# Editing a nanobody against UPF0102 protein I5731_06185

The target is UPF0102 protein I5731_06185 from Alphaproteobacteria.

Target sequence: MPDRSRRPSPGTGTARRRRAEGWGNTAERIVELILRARGWRVLARRFETHSGEIDLVVRRGGTVAFVEVKAREDLAGAAEAVDVRSRRRIVRAAMLFMQKHPALAGCDQRFDVALVRRWRWPVIITDAFRADD

Starting nanobody, numbered sequentially along the chain: QLQLQESGPGLVKPSETLSLTCTVSGGSSSFSRYHWGWIRQPPGKGLEWIGHIYGGGSTNYNPSLENRVTISVDTSKNQFSLKLSSVTAADTAVYYCARILKIEGGPPYPAVRGQGTLVTVSS

Predicted structure:
Amino acid sequence: MPDRSRRPSPGTGTARRRRAEGWGNTAERIVELILRARGWRVLARRFETHSGEIDLVVRRGGTVAFVEVKAREDLAGAAEAVDVRSRRRIVRAAMLFMQKHPALAGCDQRFDVALVRRWRWPVIITDAFRADD
Amino acid sequence: QLQLQESGPGLVKPSETLSLTCTVSGGSSSFSRYHWGWIRQPPGKGLEWIGHIYGGGSTNYNPSLENRVTISVDTSKNQFSLKLSSVTAADTAVYYCARILKIEGGPPYPAVRGQGTLVTVSS
């Protein structure tokens, strides 16, 4: 009879991880809908490579944006939302994406972070990081 | 823990240049990978964005101030600076340095902000 979603399991990460993963999936759907409403076309969802993964790849006009989606309640920690290791993996995946789509070679590339916050409109942080050589 | 500290003269004469430095300490990430900027709050008024710089040197300034503002970086010291030329009493304000988030459709957001320093423009 115990409901696993209600058990306080602080010593186990399983219930907290499941909740975070479920919220994260919902957050990605919300961001996708908003980006489409703002005129972005979705080129890929969860673009996976051996080197990394990108949550959303979108295009509007001459810009391709590689979007990392975070379910986060405030902006204060947003700059740290994507650590250096994750940034490198996203950049590597973006390079592979662009290799597979040579028609996009003329587009500007941008790395964005979308924050989905409970009870607030999502915020798109543009140019959140850059590919470093 | 990331910390930002403003330094510079608290009193500047009219027509001279206001000059402030922000020293950044405590972060684990490269200084050059972030946007850094200046905001101010005149007495009894709201916050006004002045400008920001990406650590590698590209700048964005508030158009109302851009002809008087220079923001620069010294990555070897983890510092960035503000120079505002030809000041008047209207430039009296509390000045804050900050790590900036660029928001689509909105003003730059000071995600991490210094304590602030009052600069008074007076004879």

Every structure and outcome here is a model's prediction, not an experimental measurement.

## CDR3 and CDR1 around target Ala79 and Ile125

Design 1 puts phenylalanine in place of binder Leu101. One would expect it to bind more weakly than the parent sequence, here the starting nanobody. This CDR3 leucine rests against target Ala79 and Ile125. The ring keeps both and adds Ala78, but binder Arg99 loses its salt bridge to target Glu80, suggesting that the extra bulk disturbs its neighbours.

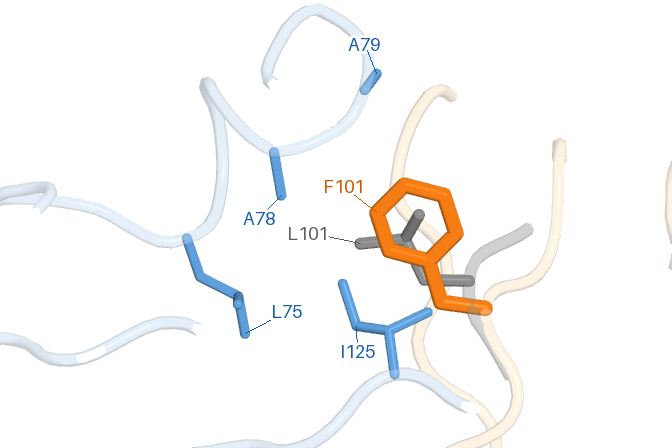
Phenylalanine (orange) in place of binder Leu101 (gray), with target Leu75, Ala78, Ala79 and Ile125 (blue). These views use one predicted model apiece and draw its polar contacts as dashes; only those that persist from model to model count as bonds in the text.

Design 2 has asparagine in place of binder Tyr34, in CDR1. Here is the call: predicted binding is down. Tyrosine lies against target Ala79, which asparagine only grazes. A short polar side chain is probably poor cover for that methyl group.

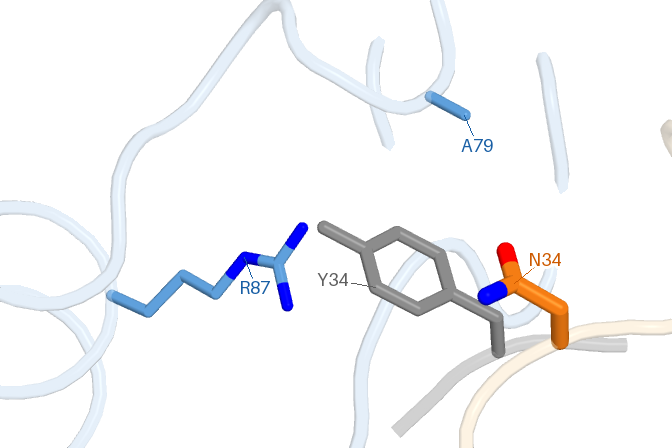
Asparagine in place of binder Tyr34, with target Ala79 and Arg87.

Design 3 is evaluated with arginine in place of binder His35 and phenylalanine in place of Ile103, which together hurt modelled binding. Phenylalanine extends isoleucine's contact with target Val123 to Leu75 and Ile125. Arginine keeps histidine's hydrogen bond to the target Asp127 backbone but brings positive charge near target Arg130. Repulsion may outweigh the added packing, though neither edit is isolated.

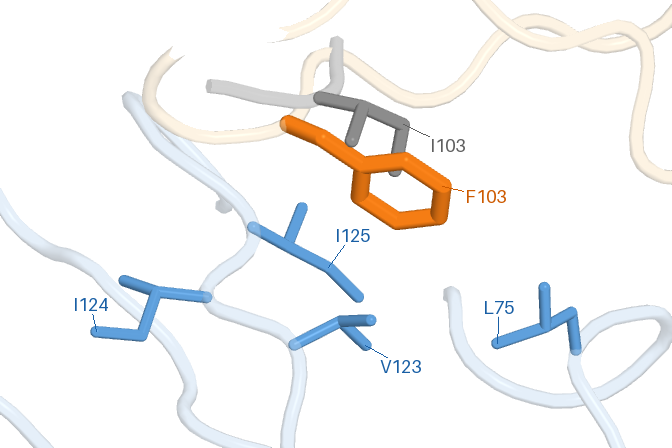
Phenylalanine in place of binder Ile103, with target Leu75, Val123, Ile124 and Ile125.

## The target stretch from Thr126 to Asp133

Consider design 4, with leucine in place of binder Lys102, which is predicted to improve binding. This CDR3 position keeps its backbone hydrogen bond to target Thr126 and gives up a salt bridge to Asp127. Elsewhere, binder Tyr54 gains a hydrogen bond to target Asp133, while binder Arg33 trades its salt bridge with target Asp132 for contact with Asp133. Lysine's charge pair may not have repaid the cost of shedding water. Leu102 joins the parent sequence.

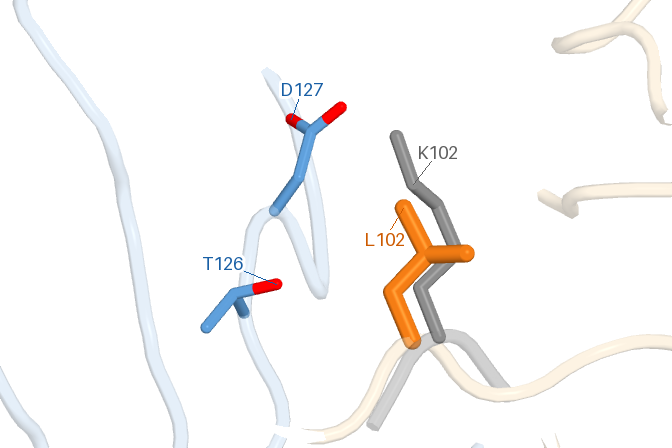
Leucine in place of binder Lys102, with target Thr126 and Asp127.

Flagging design 5, with tyrosine in place of binder His35 and proline in place of Leu102: it is predicted to be far looser than the parent sequence. Tyrosine exchanges the hydrogen bond to the target Asp127 backbone for one to Arg130, which loses its bond with binder Ser58. Proline retains the backbone bond to target Thr126, but binder Leu101 loses contact with target Leu75. A stiffened loop or the larger ring could be responsible.

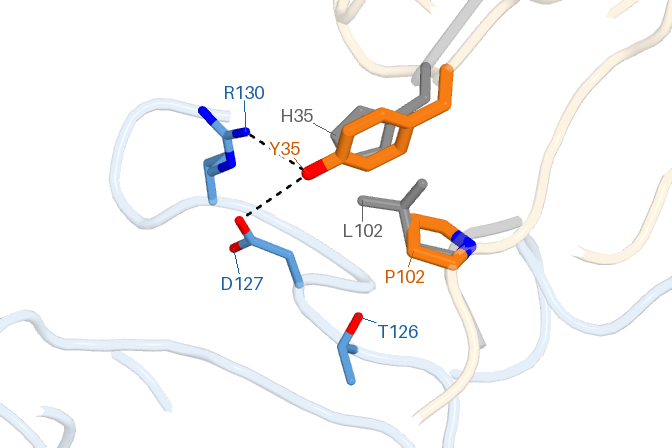
Proline in place of binder Leu102 and tyrosine in place of His35, with target Thr126, Asp127 and Arg130.

Design 6, with glycine in place of binder Tyr54 and lysine in place of Leu102, is compared with the parent sequence, and its computed binding is judged worse. Lysine restores the salt bridge to target Asp127, but CDR2 loses tyrosine's contacts with target Arg130 and Asp133. Lysine has already fared worse than leucine, so glycine's share is unclear.

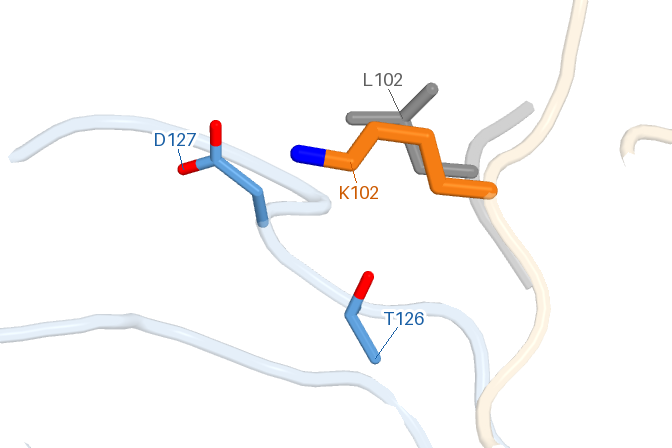
Lysine in place of binder Leu102, with target Thr126 and Asp127.

Design 7 carries glutamate in place of binder Tyr54 and phenylalanine in place of Ile103. One would expect far weaker binding than the parent sequence gives. The old side chains meet target Arg130, Asp133 and Val123, but the edited binder cannot be placed reliably, so no new contacts explain the drop.

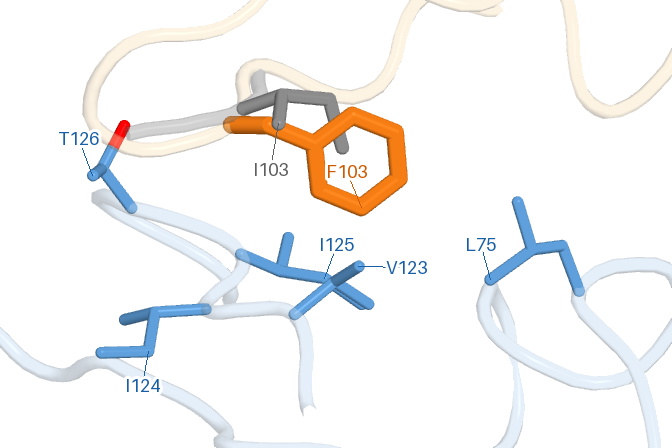
Phenylalanine in place of binder Ile103, with target Leu75 and Val123 through Thr126.

## The rim near target Arg38 and Asp133

For design 8, with aspartate in place of binder Gly105, the call is that predicted binding is flat. Glycine has no lasting target contact, whereas aspartate forms a salt bridge from CDR3 to target Arg38. Competition from water may cancel the benefit. The parent sequence keeps glycine.

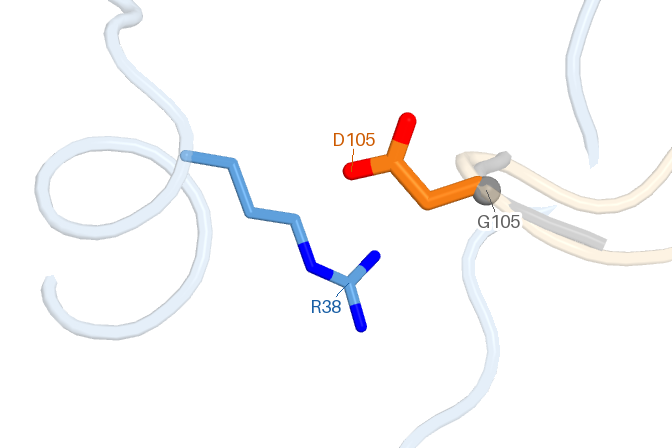
Aspartate in place of binder Gly105, with target Arg38.

Design 9 tests aspartate in place of binder Tyr54 and methionine in place of Tyr109, which together hurt computed binding. Position 54 lets go of target Arg130 and Asp133, and methionine only brushes target Leu75, where the CDR3 ring rested. Binder Tyr34, His35 and Ser58 also lose contacts, suggesting that one or both rings help seat the wider interface.

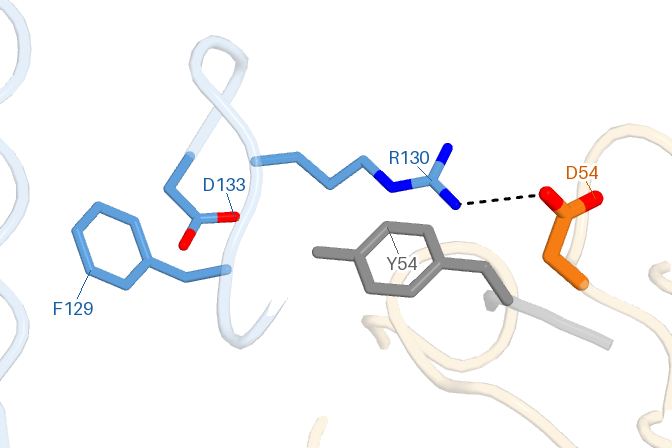
Aspartate in place of binder Tyr54, with target Phe129, Arg130 and Asp133.

Consider design 10, with arginine in place of binder Ser32, which leaves predicted binding about the same. This CDR1 serine has no consistent target partner, and arginine merely skims target Asp133 without forming a salt bridge. The edit is not kept.

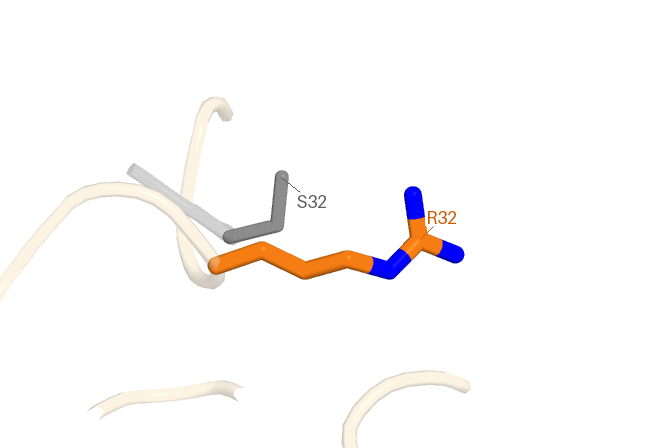
Arginine in place of binder Ser32, with no target residue near enough to draw.

## CDR3 along target Ile124 to Asp127

Flagging design 11, with aspartate in place of binder Leu102: the prediction is looser binding than the parent sequence. The backbone bond to target Thr126 survives, but binder Leu101 loses contact with target Ala79. Negative charge may be unwelcome beside target Asp127. Since lysine also trails leucine, the site seems to prefer an uncharged side chain.

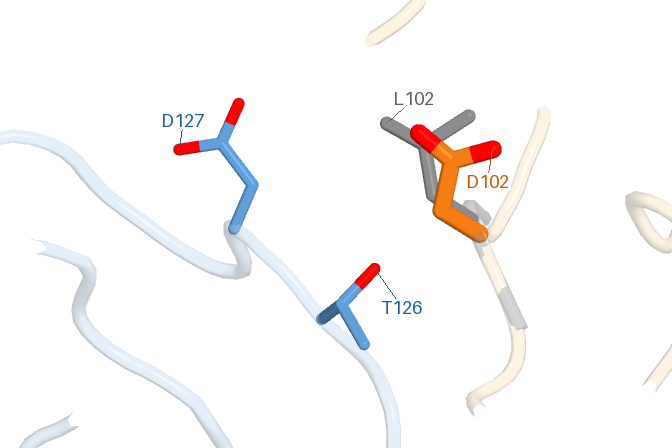
Aspartate in place of binder Leu102, with target Thr126 and Asp127.

Design 12 has aspartate in place of binder His35 and valine in place of Leu102. Against the parent sequence, its modelled binding is judged far worse. The old residues hydrogen-bond to the target backbone at Asp127 and Thr126. No trustworthy arrangement emerges for the new pair, leaving the cause unresolved.

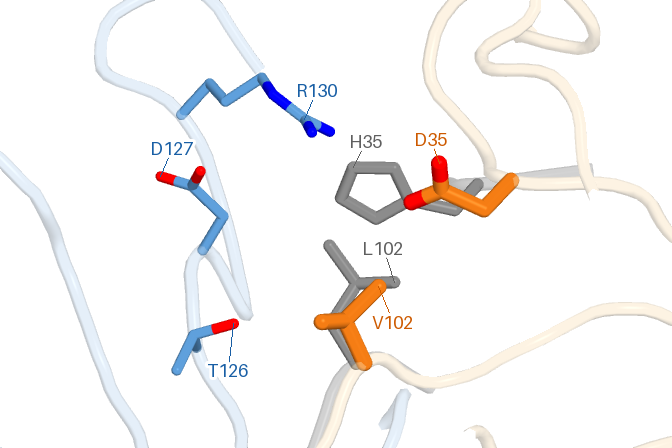
Valine in place of binder Leu102 and aspartate in place of His35, with target Thr126, Asp127 and Arg130.

Design 13 puts phenylalanine in place of binder Tyr34 and leucine in place of Glu104. One would expect it to bind more tightly than the parent sequence. Phenylalanine keeps the contact with target Ala79 and adds Glu80. Leucine gives up glutamate's hydrogen bond to target Trp40 and salt bridges to Arg60 and Arg110. It preserves the packing and backbone bond with target Ile124, and also lies against Arg38 and Thr126.

Nonpolar cover may suit this strand better than charge pairing, though the credit cannot be divided between the edits. Both enter the parent sequence.

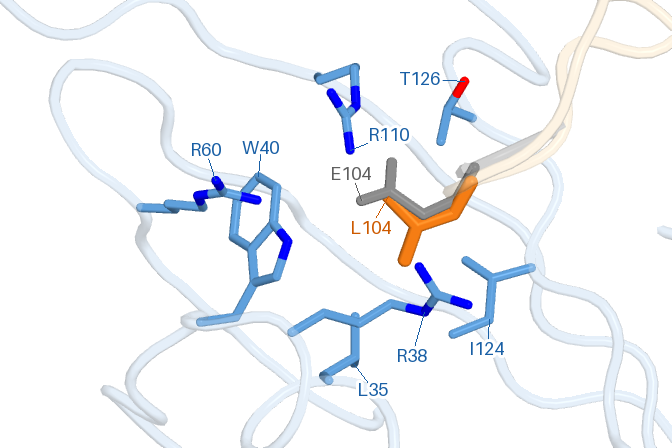
Leucine in place of binder Glu104, with target residues including Arg38, Trp40, Arg60, Arg110, Ile124 and Thr126.

## CDR1 near target Glu80 and Arg87

Here is the call for design 14, with glycine in place of binder Arg33: predicted binding is up. Arginine hydrogen-bonds to the target Ala79 backbone but presses against target Arg87, another positive charge. Glycine instead bonds to Arg87 through its backbone, and binder Tyr54 gains a hydrogen bond to the target Arg130 backbone. Relief of repulsion is a likely reason. Gly33 is carried forward.

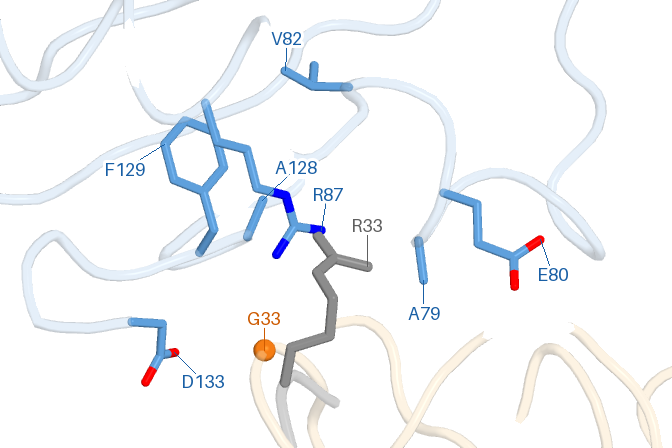
Glycine in place of binder Arg33, with target residues including Ala79, Glu80 and Arg87.

Design 15 is evaluated with threonine in place of binder Ser29, which neither helps nor hurts modelled binding. Serine scarcely reaches target Glu80 and threonine holds no persistent contact, so little seems to be at stake. Serine stays.

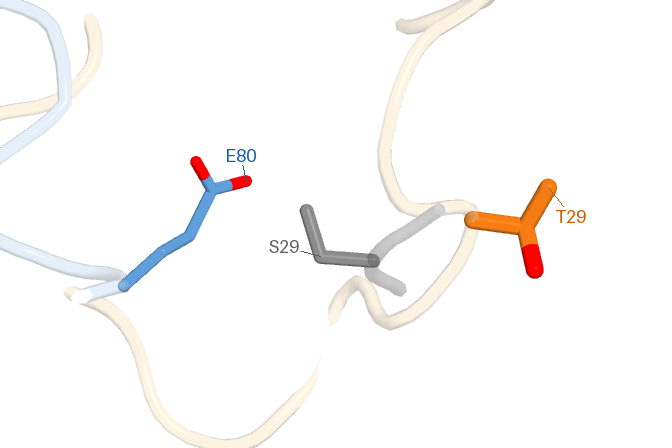
Threonine in place of binder Ser29, with target Glu80.

## The whole interface

Design 14 is the best overall. It carries Gly33, Phe34, Leu102 and Leu104, has a confidently modelled interface, and is predicted to bind far better than the start.

Final sequence: QLQLQESGPGLVKPSETLSLTCTVSGGSSSFSGFHWGWIRQPPGKGLEWIGHIYGGGSTNYNPSLENRVTISVDTSKNQFSLKLSSVTAADTAVYYCARILLILGGPPYPAVRGQGTLVTVSS

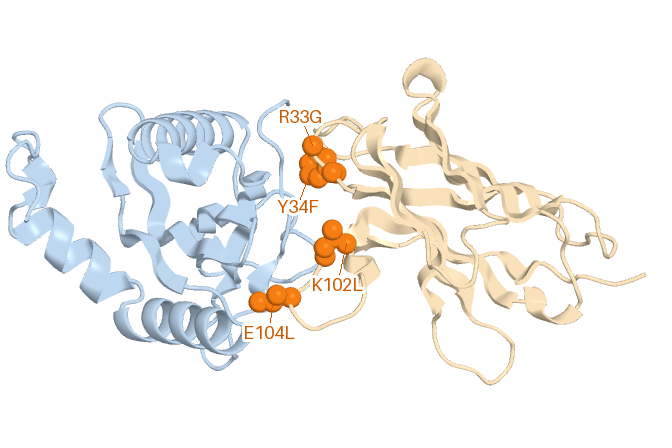
The final complex, with the target pale blue, the binder pale orange and side chains that differ from the start as orange spheres.

The predictions favor a CDR3 that pairs its backbone with target Ile124 and Thr126 and presents nonpolar side chains: leucine at 101, 102 and 104, and isoleucine at 103. Nearby, binder Tyr109 covers target Leu75, and binder Arg99 pairs with target Glu80.

In CDR1 and CDR2, they favor glycine at 33 beside target Arg87 and an aromatic ring at 34 over target Ala79. They also support keeping binder His35, bonded to the target Asp127 backbone, and binder Tyr54, against target Phe129, Arg130 and Asp133. Every design replacing either fares worse, although each includes a second edit.

The predictions disfavor charge at binder position 102, a bulky ring at 101, a short polar residue at 34, and positive charge beside the target's arginines. An extra salt bridge alone is no assurance of better computed binding.